Biochemist: The target is the type VI secretion system baseplate subunit TssE, from Oceanospirillaceae: MFEYSLLQRIAMGDEGANQSLDIGADKLKRSVQLHLQNMFNVRQGSVPTSLDYGLPDFNDLDISSGYATAVSEVRKAIKLSLERYEPRLTSVKVRHIWDEDNQLELRYEITARMNIKDKNVRVRFETLMADEKFFRVTS

The starting nanobody, numbered sequentially along its chain, is: QVQLVESGGGLVQSGDSLRLSCTASGRIDSSYLMGWYRQAPGKRRELVADIDEFDDTDYADSVKGRFTISRDNTKDTVYLQMNSLKPEDTAVYYCNAYNYDSDEEYWGKGTQVTVSS

Predicted complex (target, then binder):
């Protein structure tokens, strides 16, 4: 887990706001995706001004022997993190996706709504928790 | 294709309750997020409540504690119990179904709810 740099903190909200002026929905969605990528890889307690920012430490999860519990615990943490710290997303739903090819990695689909140019549109992201408990976020 | 038919709207007084129903003409399986939206005259359509396949619910802040969404998958029906109604709840209420797998979204025609003071 990495501490935020000043540049990362500045970029977390500014990219979406500064680039919404006739640039388009793709850049706003990309700004959100980048925030999720960063936030999911911050350990709770590492940001002094927001101790619940990021995700809990999952080092003790045993996916091979406690699969259902691990799936549920990670899903809840993702949803709560988004509700607390990503105000551009509303109606957030986090859905576990079983992946036959990668059964020890946890894959989630995130759906939510965003306001883009006066329209409230549905958006989708995927996130994958890999072996090192590192999260990759794509869209 | 899924067709959604809302019912249960009407004219009521402030403080009354109503229960809206939304019945789907097609099968609603675990791939669907179901919800209620509303639109008052001159306003944007807004989320009221939704419910996913795990019965995880979200509500607009203006309705929390007063409204309850639920679903009965054996009847392909979603309900909105609306208690302690206020004049500001006056709107057309729309049922919404979103299919996670196909990324398709369906809307009902809406049912009018009017709350007089």

Structural biologist: All the structures and binding effects here come from computation rather than measurement.

Biochemist: The first trial is Leu33→Glu in the binder's CDR1, where the leucine rests against the target's Lys93. What happens?

Structural biologist: It ranks far lower than the starting design, with no reliable placement on the target. Glutamate could in principle pair with lysine, but the leucine's nonpolar contact with the lysine's hydrocarbon stem may matter more.

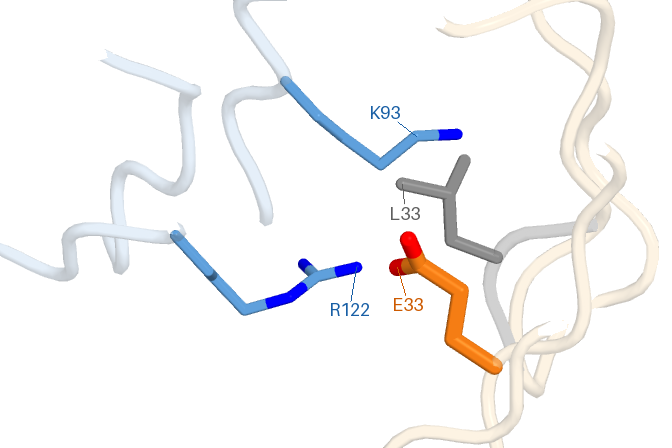
Leu33→Glu near target Lys93 and Arg122, with the old side chain gray, the new one orange and target residues blue. Here and below, any dashes link polar atoms that lie close in one sampled model; the discussion ignores those that don't recur across predictions.

Biochemist: What about Leu33→Phe, putting an aromatic ring in place of that leucine against Lys93?

Structural biologist: That is predicted to destabilize the complex, and again the binding geometry is uncertain. Being nonpolar is apparently not enough, so leucine's size and shape probably count too.

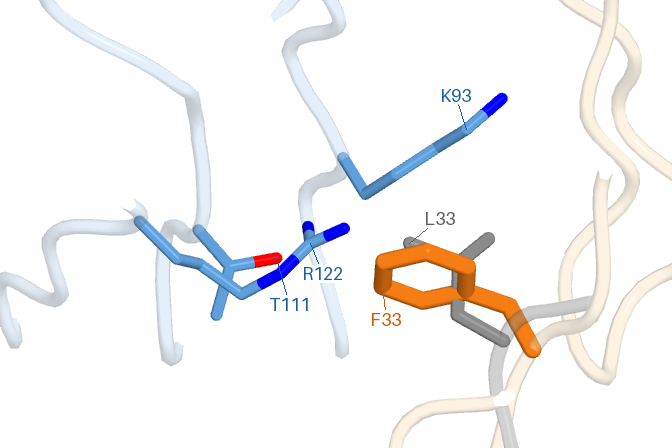
Leu33→Phe overlaid on the earlier pose, with target Lys93, Thr111 and Arg122.

Biochemist: In CDR2, the binder's Asp52 only grazes the target's Lys93. How does Asp52→Val fare?

Structural biologist: It ranks worse and yields no dependable pose. So faint a contact hardly explains that, though the aspartate may help shape the loop or complement the positive charge nearby.

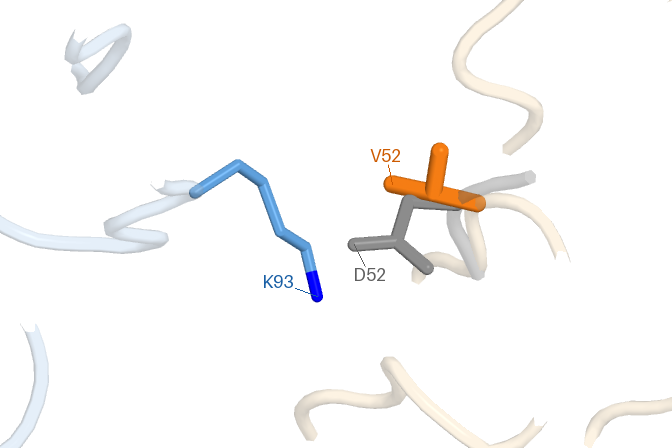
Asp52→Val overlaid on the earlier pose, beside target Lys93.

Biochemist: Next is Tyr100→Arg in CDR3. The tyrosine lies against the target's Arg95 and Thr111, and its backbone hydrogen-bonds to Arg124.

Structural biologist: This is predicted to boost binding, and it becomes the current lead. Arg100 keeps the backbone bond and leans on Arg95 despite their like charges, but leaves Thr111. Elsewhere, binder Phe54 meets target Arg75, and binder Asp50 and Asp58 hydrogen-bond to Ser91, while Asp58 loses its salt bridge to Lys79. The gain may come from this resettling, since the arginine's own contacts don't account for it.

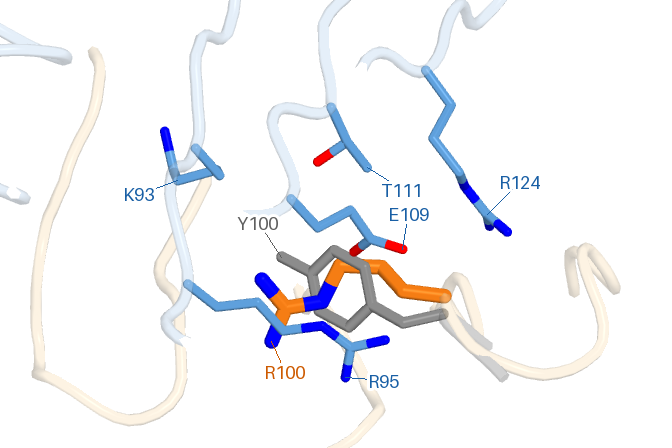
Tyr100→Arg among target Lys93, Arg95, Glu109, Thr111 and Arg124.

Biochemist: Now Phe54→Tyr in CDR2 comes together with Ser102→Thr in CDR3. The phenylalanine touches Arg75 on a target helix, and the serine has no persistent contact.

Structural biologist: The pair ranks higher, and both substitutions join the current lead. Tyr54 stays on Arg75, also reaches Arg95, and hydrogen-bonds to the backbone of target His96, presumably through its added hydroxyl. The binder's framework Arg44 gains a hydrogen bond to the backbone of target Asp118. Thr102 makes no lasting contact, so the tyrosine is the likelier contributor, but this trial cannot separate them.

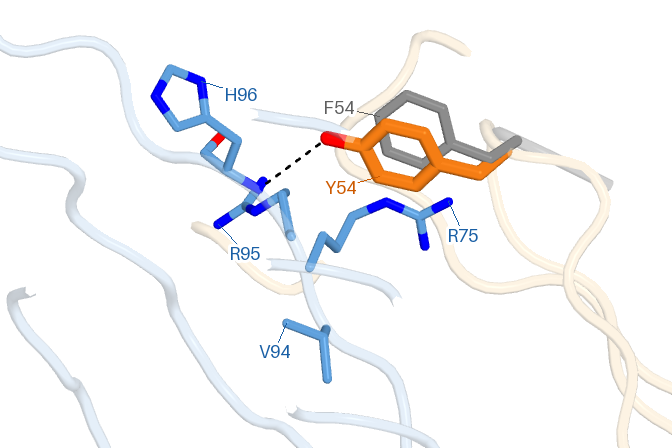
Phe54→Tyr with target Arg75, Val94, Arg95 and His96.

Biochemist: The binder's Asp56, in CDR2, now forms a salt bridge with target Arg75 and sits against Lys79. What does Asp56→Gly do?

Structural biologist: It is computed to be highly unfavorable, with no trustworthy pose. Glycine removes the carboxylate facing those basic helix residues, and it may also loosen the loop.

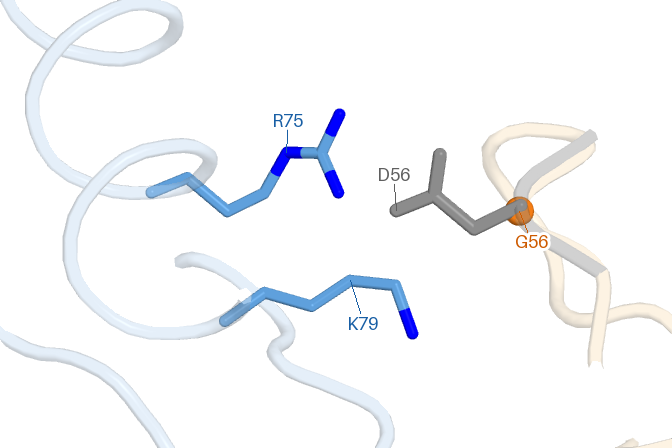
Asp56→Gly overlaid on the earlier pose, with target Arg75 and Lys79.

Biochemist: And Asp52→Tyr? In the current lead, that aspartate nestles against the target's Lys93.

Structural biologist: The variant ranks far worse. The binder shifts, and Tyr52 lies on Arg75 and Arg95 while Tyr54 loses Arg75. Binder Arg100 gains a salt bridge to target Glu109, but the hydrogen bonds from Arg44 to Asp118 and from Asp50 to Ser91 disappear. The new ring seems to compete for Tyr54's place.

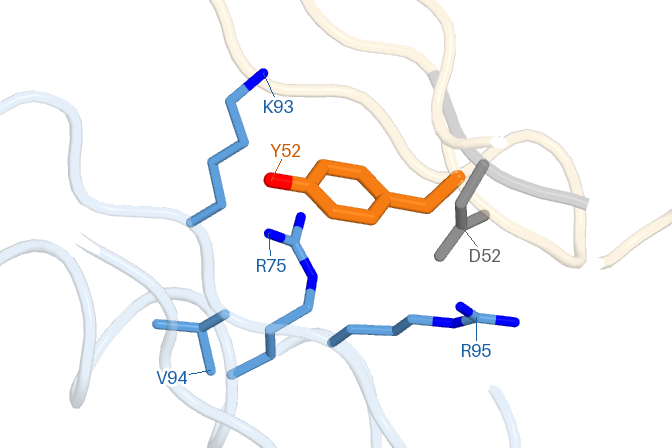
Asp52→Tyr with the old binder overlaid on the new pose, near target Arg75, Lys93, Val94 and Arg95.

Biochemist: Asp52→Glu keeps the charge beside Lys93 and adds a methylene. How does that compare?

Structural biologist: It is predicted to diminish binding sharply. Glu52 still touches Lys93, binder Asp56 gains a backbone hydrogen bond to that lysine, and Arg100 pairs with Glu109. Yet the same Arg44, Asp50 and Tyr54 contacts vanish. Charge alone evidently isn't sufficient, and the site seems to need aspartate's short reach as well.

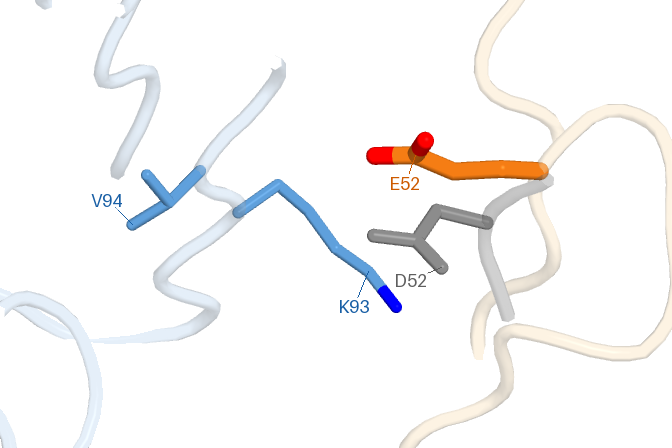
Asp52→Glu beside target Lys93 and Val94.

Biochemist: Consider Tyr54→Gly. That tyrosine spans the target's Arg75 and Arg95 and bonds to the His96 backbone.

Structural biologist: This one ranks lower than the current lead. Gly54 has no stable contact, Asp52 leaves Lys93, and Arg44 leaves Asp118. Asp56 trades its packing against Lys79 for a salt bridge. The result suggests that the tyrosine helps seat CDR2 on the target.

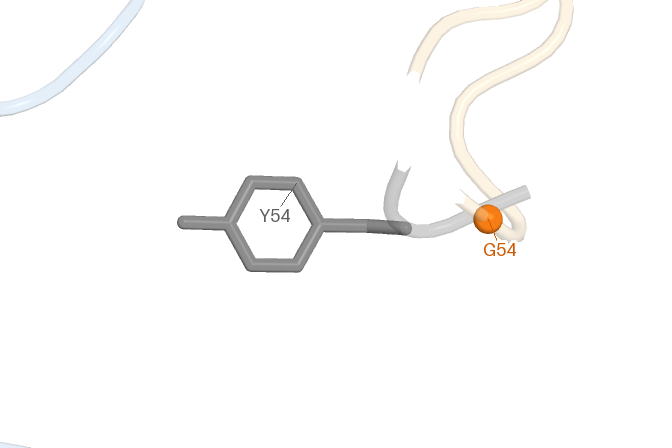
Tyr54→Gly with the old binder overlaid on the new pose and no target residue close enough to draw.

Biochemist: What about Asp52→Phe, replacing the aspartate against Lys93 with a ring that has no hydroxyl?

Structural biologist: It is predicted to destabilize the complex severely. Phe52 settles on Arg95 instead. Salt bridges form from binder Asp56 to Lys93 and from Arg100 to Glu109, but the same Arg44, Asp50 and Tyr54 contacts are lost again. With valine, tyrosine and glutamate also ranking worse, a small acidic side chain looks like the best fit.

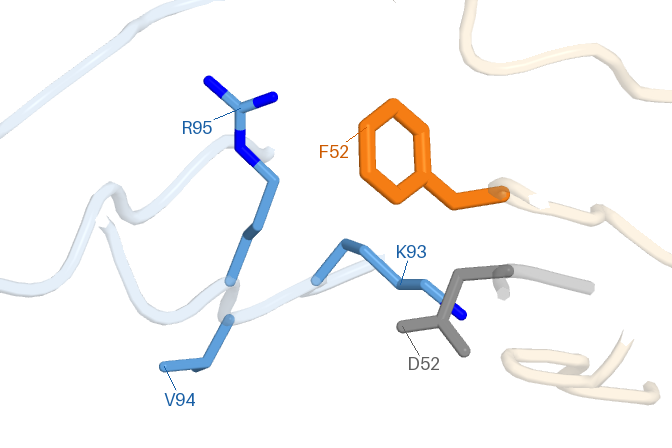
Asp52→Phe with target Lys93, Val94 and Arg95.

Biochemist: Tyr54→Asp puts a negative charge where the ring meets Arg75, Arg95 and His96. What is the prediction?

Structural biologist: It ranks much lower. Asp54 holds on to nothing on the target. Binder Trp107 picks up target Arg113, but Arg44 loses Asp118, Asp50 loses Ser91, and Asp52 loses Lys93. Aspartate is probably too short to stand in for a ring whose broad face can lie against arginines.

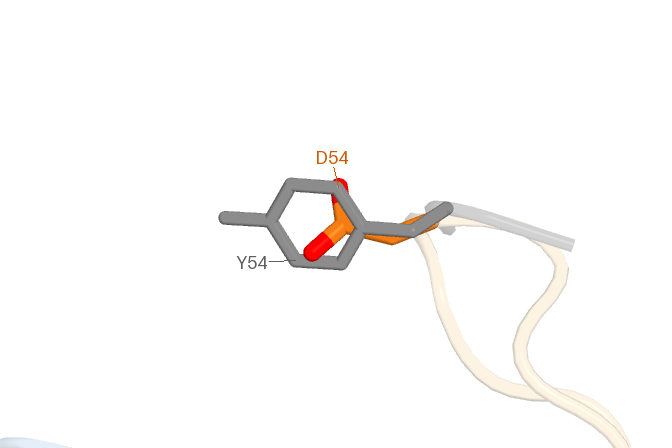
Tyr54→Asp with the old binder overlaid on the new pose and no target residue close enough to draw.

Biochemist: Another trial combines Glu53→Trp and Asp58→His in CDR2. The glutamate lies along target Arg95, while the aspartate touches Ser91 and sits near the like-charged Glu83.

Structural biologist: Together they are computed to be strongly unfavorable, and no convincing pose emerges. The pair removes acidic groups and adds bulk opposite a largely basic surface. Either substitution, or both, could be responsible.

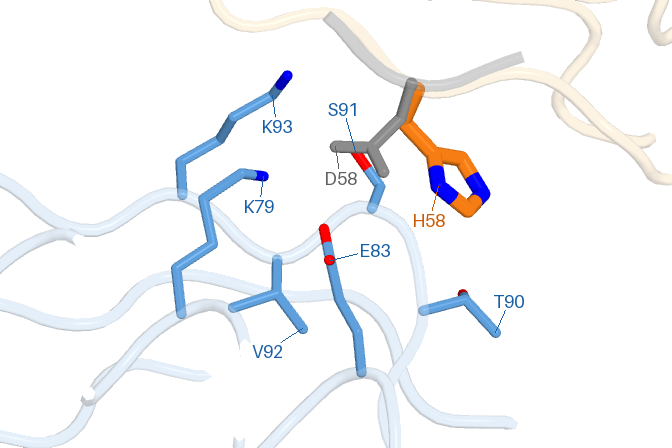
Asp58→His with target Lys79, Glu83, Thr90, Ser91, Val92 and Lys93.

Biochemist: How about Asp58→Gln alone, which puts a neutral amide at the position touching Ser91, close to Glu83?

Structural biologist: It ranks far worse. The binder moves, so that Gln58 hydrogen-bonds to the backbones of target His96 and Trp98 and contacts Ile97. Binder Tyr37 comes off Arg113, Tyr54 off Arg95, and Arg44 off Asp118. Any relief of repulsion from Glu83 seems outweighed by losing the aspartate's fit at Ser91.

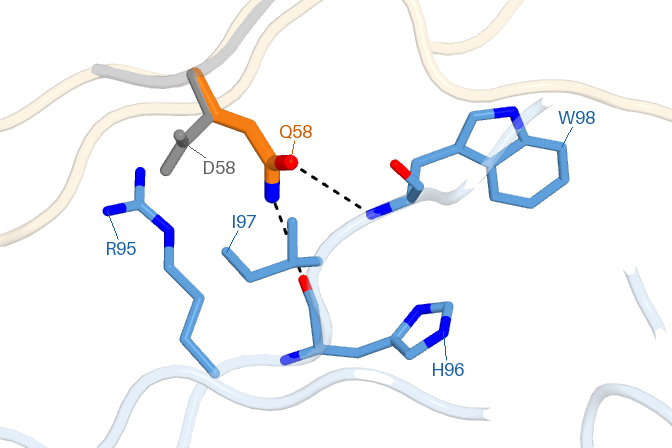
Asp58→Gln with the old binder overlaid on the new pose, near target Arg95, His96, Ile97 and Trp98.

Biochemist: And Asp58→Glu, keeping the charge at that spot by Ser91 and Glu83?

Structural biologist: The substitution is predicted to diminish binding, though less than glutamine does. Glu58 stays on Ser91 and hydrogen-bonds to the backbones of Ser91 and Val92. Those contacts don't explain the drop, but the comparison suggests that both the charge and the shorter chain help.

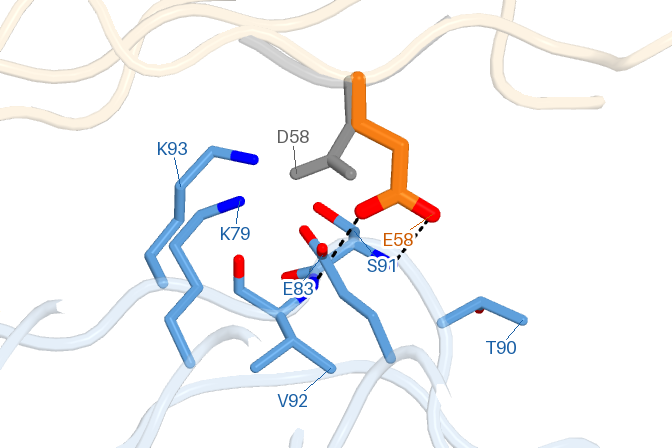
Asp58→Glu with target Lys79, Glu83, Thr90, Ser91, Val92 and Lys93.

Biochemist: What does Asp56→Tyr do, given that the aspartate pairs with Arg75 and touches Lys79?

Structural biologist: It ranks far lower, and the binder's position cannot be predicted with confidence. Glycine and tyrosine differ greatly in size but both lack the carboxylate, which points to the salt bridge as the important feature.

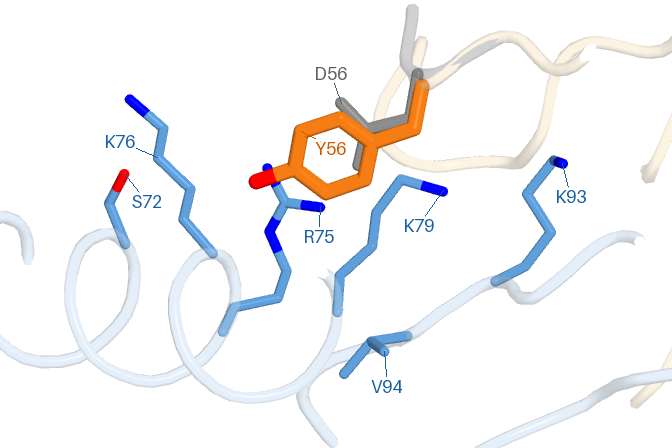
Asp56→Tyr overlaid on the earlier pose, with target Ser72, Arg75, Lys76, Lys79, Lys93 and Val94.

Biochemist: In CDR3, the binder's Glu105 makes salt bridges with target Arg113 and Arg122. How does Glu105→Asp fare?

Structural biologist: It is predicted to stabilize the complex and becomes the current lead. Asp105 keeps Arg122 but gives up Arg113. Meanwhile, binder Asp58 gains a hydrogen bond to Ser91 as Asp50 loses its own. The shorter, less flexible side chain may be cheaper to hold in place, although the contacts leave the reason unclear.

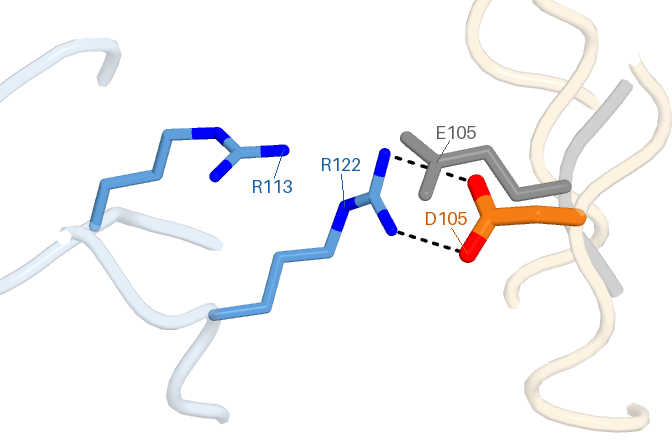
Glu105→Asp with target Arg113 and Arg122.

Biochemist: Which design is best overall?

Structural biologist: The one carrying Phe54→Tyr, Tyr100→Arg, Ser102→Thr and Glu105→Asp. It ranks far better than the start, and its predicted interface is moderately confident. Its sequence is: QVQLVESGGGLVQSGDSLRLSCTASGRIDSSYLMGWYRQAPGKRRELVADIDEYDDTDYADSVKGRFTISRDNTKDTVYLQMNSLKPEDTAVYYCNAYNRDTDEDYWGKGTQVTVSS

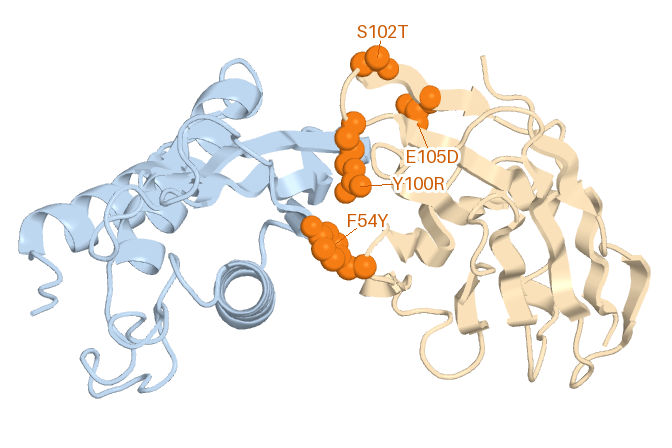
The whole final complex, with the target pale blue, the binder pale orange and side chains that differ from the start as orange spheres.

Biochemist: So what does this target want from a binder?

Structural biologist: The predictions favor short acidic side chains set against its lysines and arginines. Binder Asp50 pairs with target Lys93, Asp56 with Arg75, Asp101 with Arg95, and Asp105 with Arg122. Asp52 fits against Lys93, and Asp58 hydrogen-bonds to Ser91. Aspartate ranks above glutamate at positions 52, 58 and 105.

They also favor shapes that lie along those long basic side chains: Leu33 on Lys93, and Tyr54 across Arg75 and Arg95, within reach of the His96 backbone. Arginine is preferred to tyrosine at 100, despite its neighbor Arg95. Binder Tyr37 on Arg113, Tyr98 on Arg122 and Arg44 at the Asp118 backbone complete the modelled interface, though none of them is varied here.

The predictions argue against enlarging or neutralizing the aspartates at 52, 56 and 58, stripping the ring from 54, or putting an acid or a phenyl ring at 33. A new salt bridge is a poor guide by itself, since the one from Arg100 to Glu109 appears only in variants that lose other contacts and rank far lower.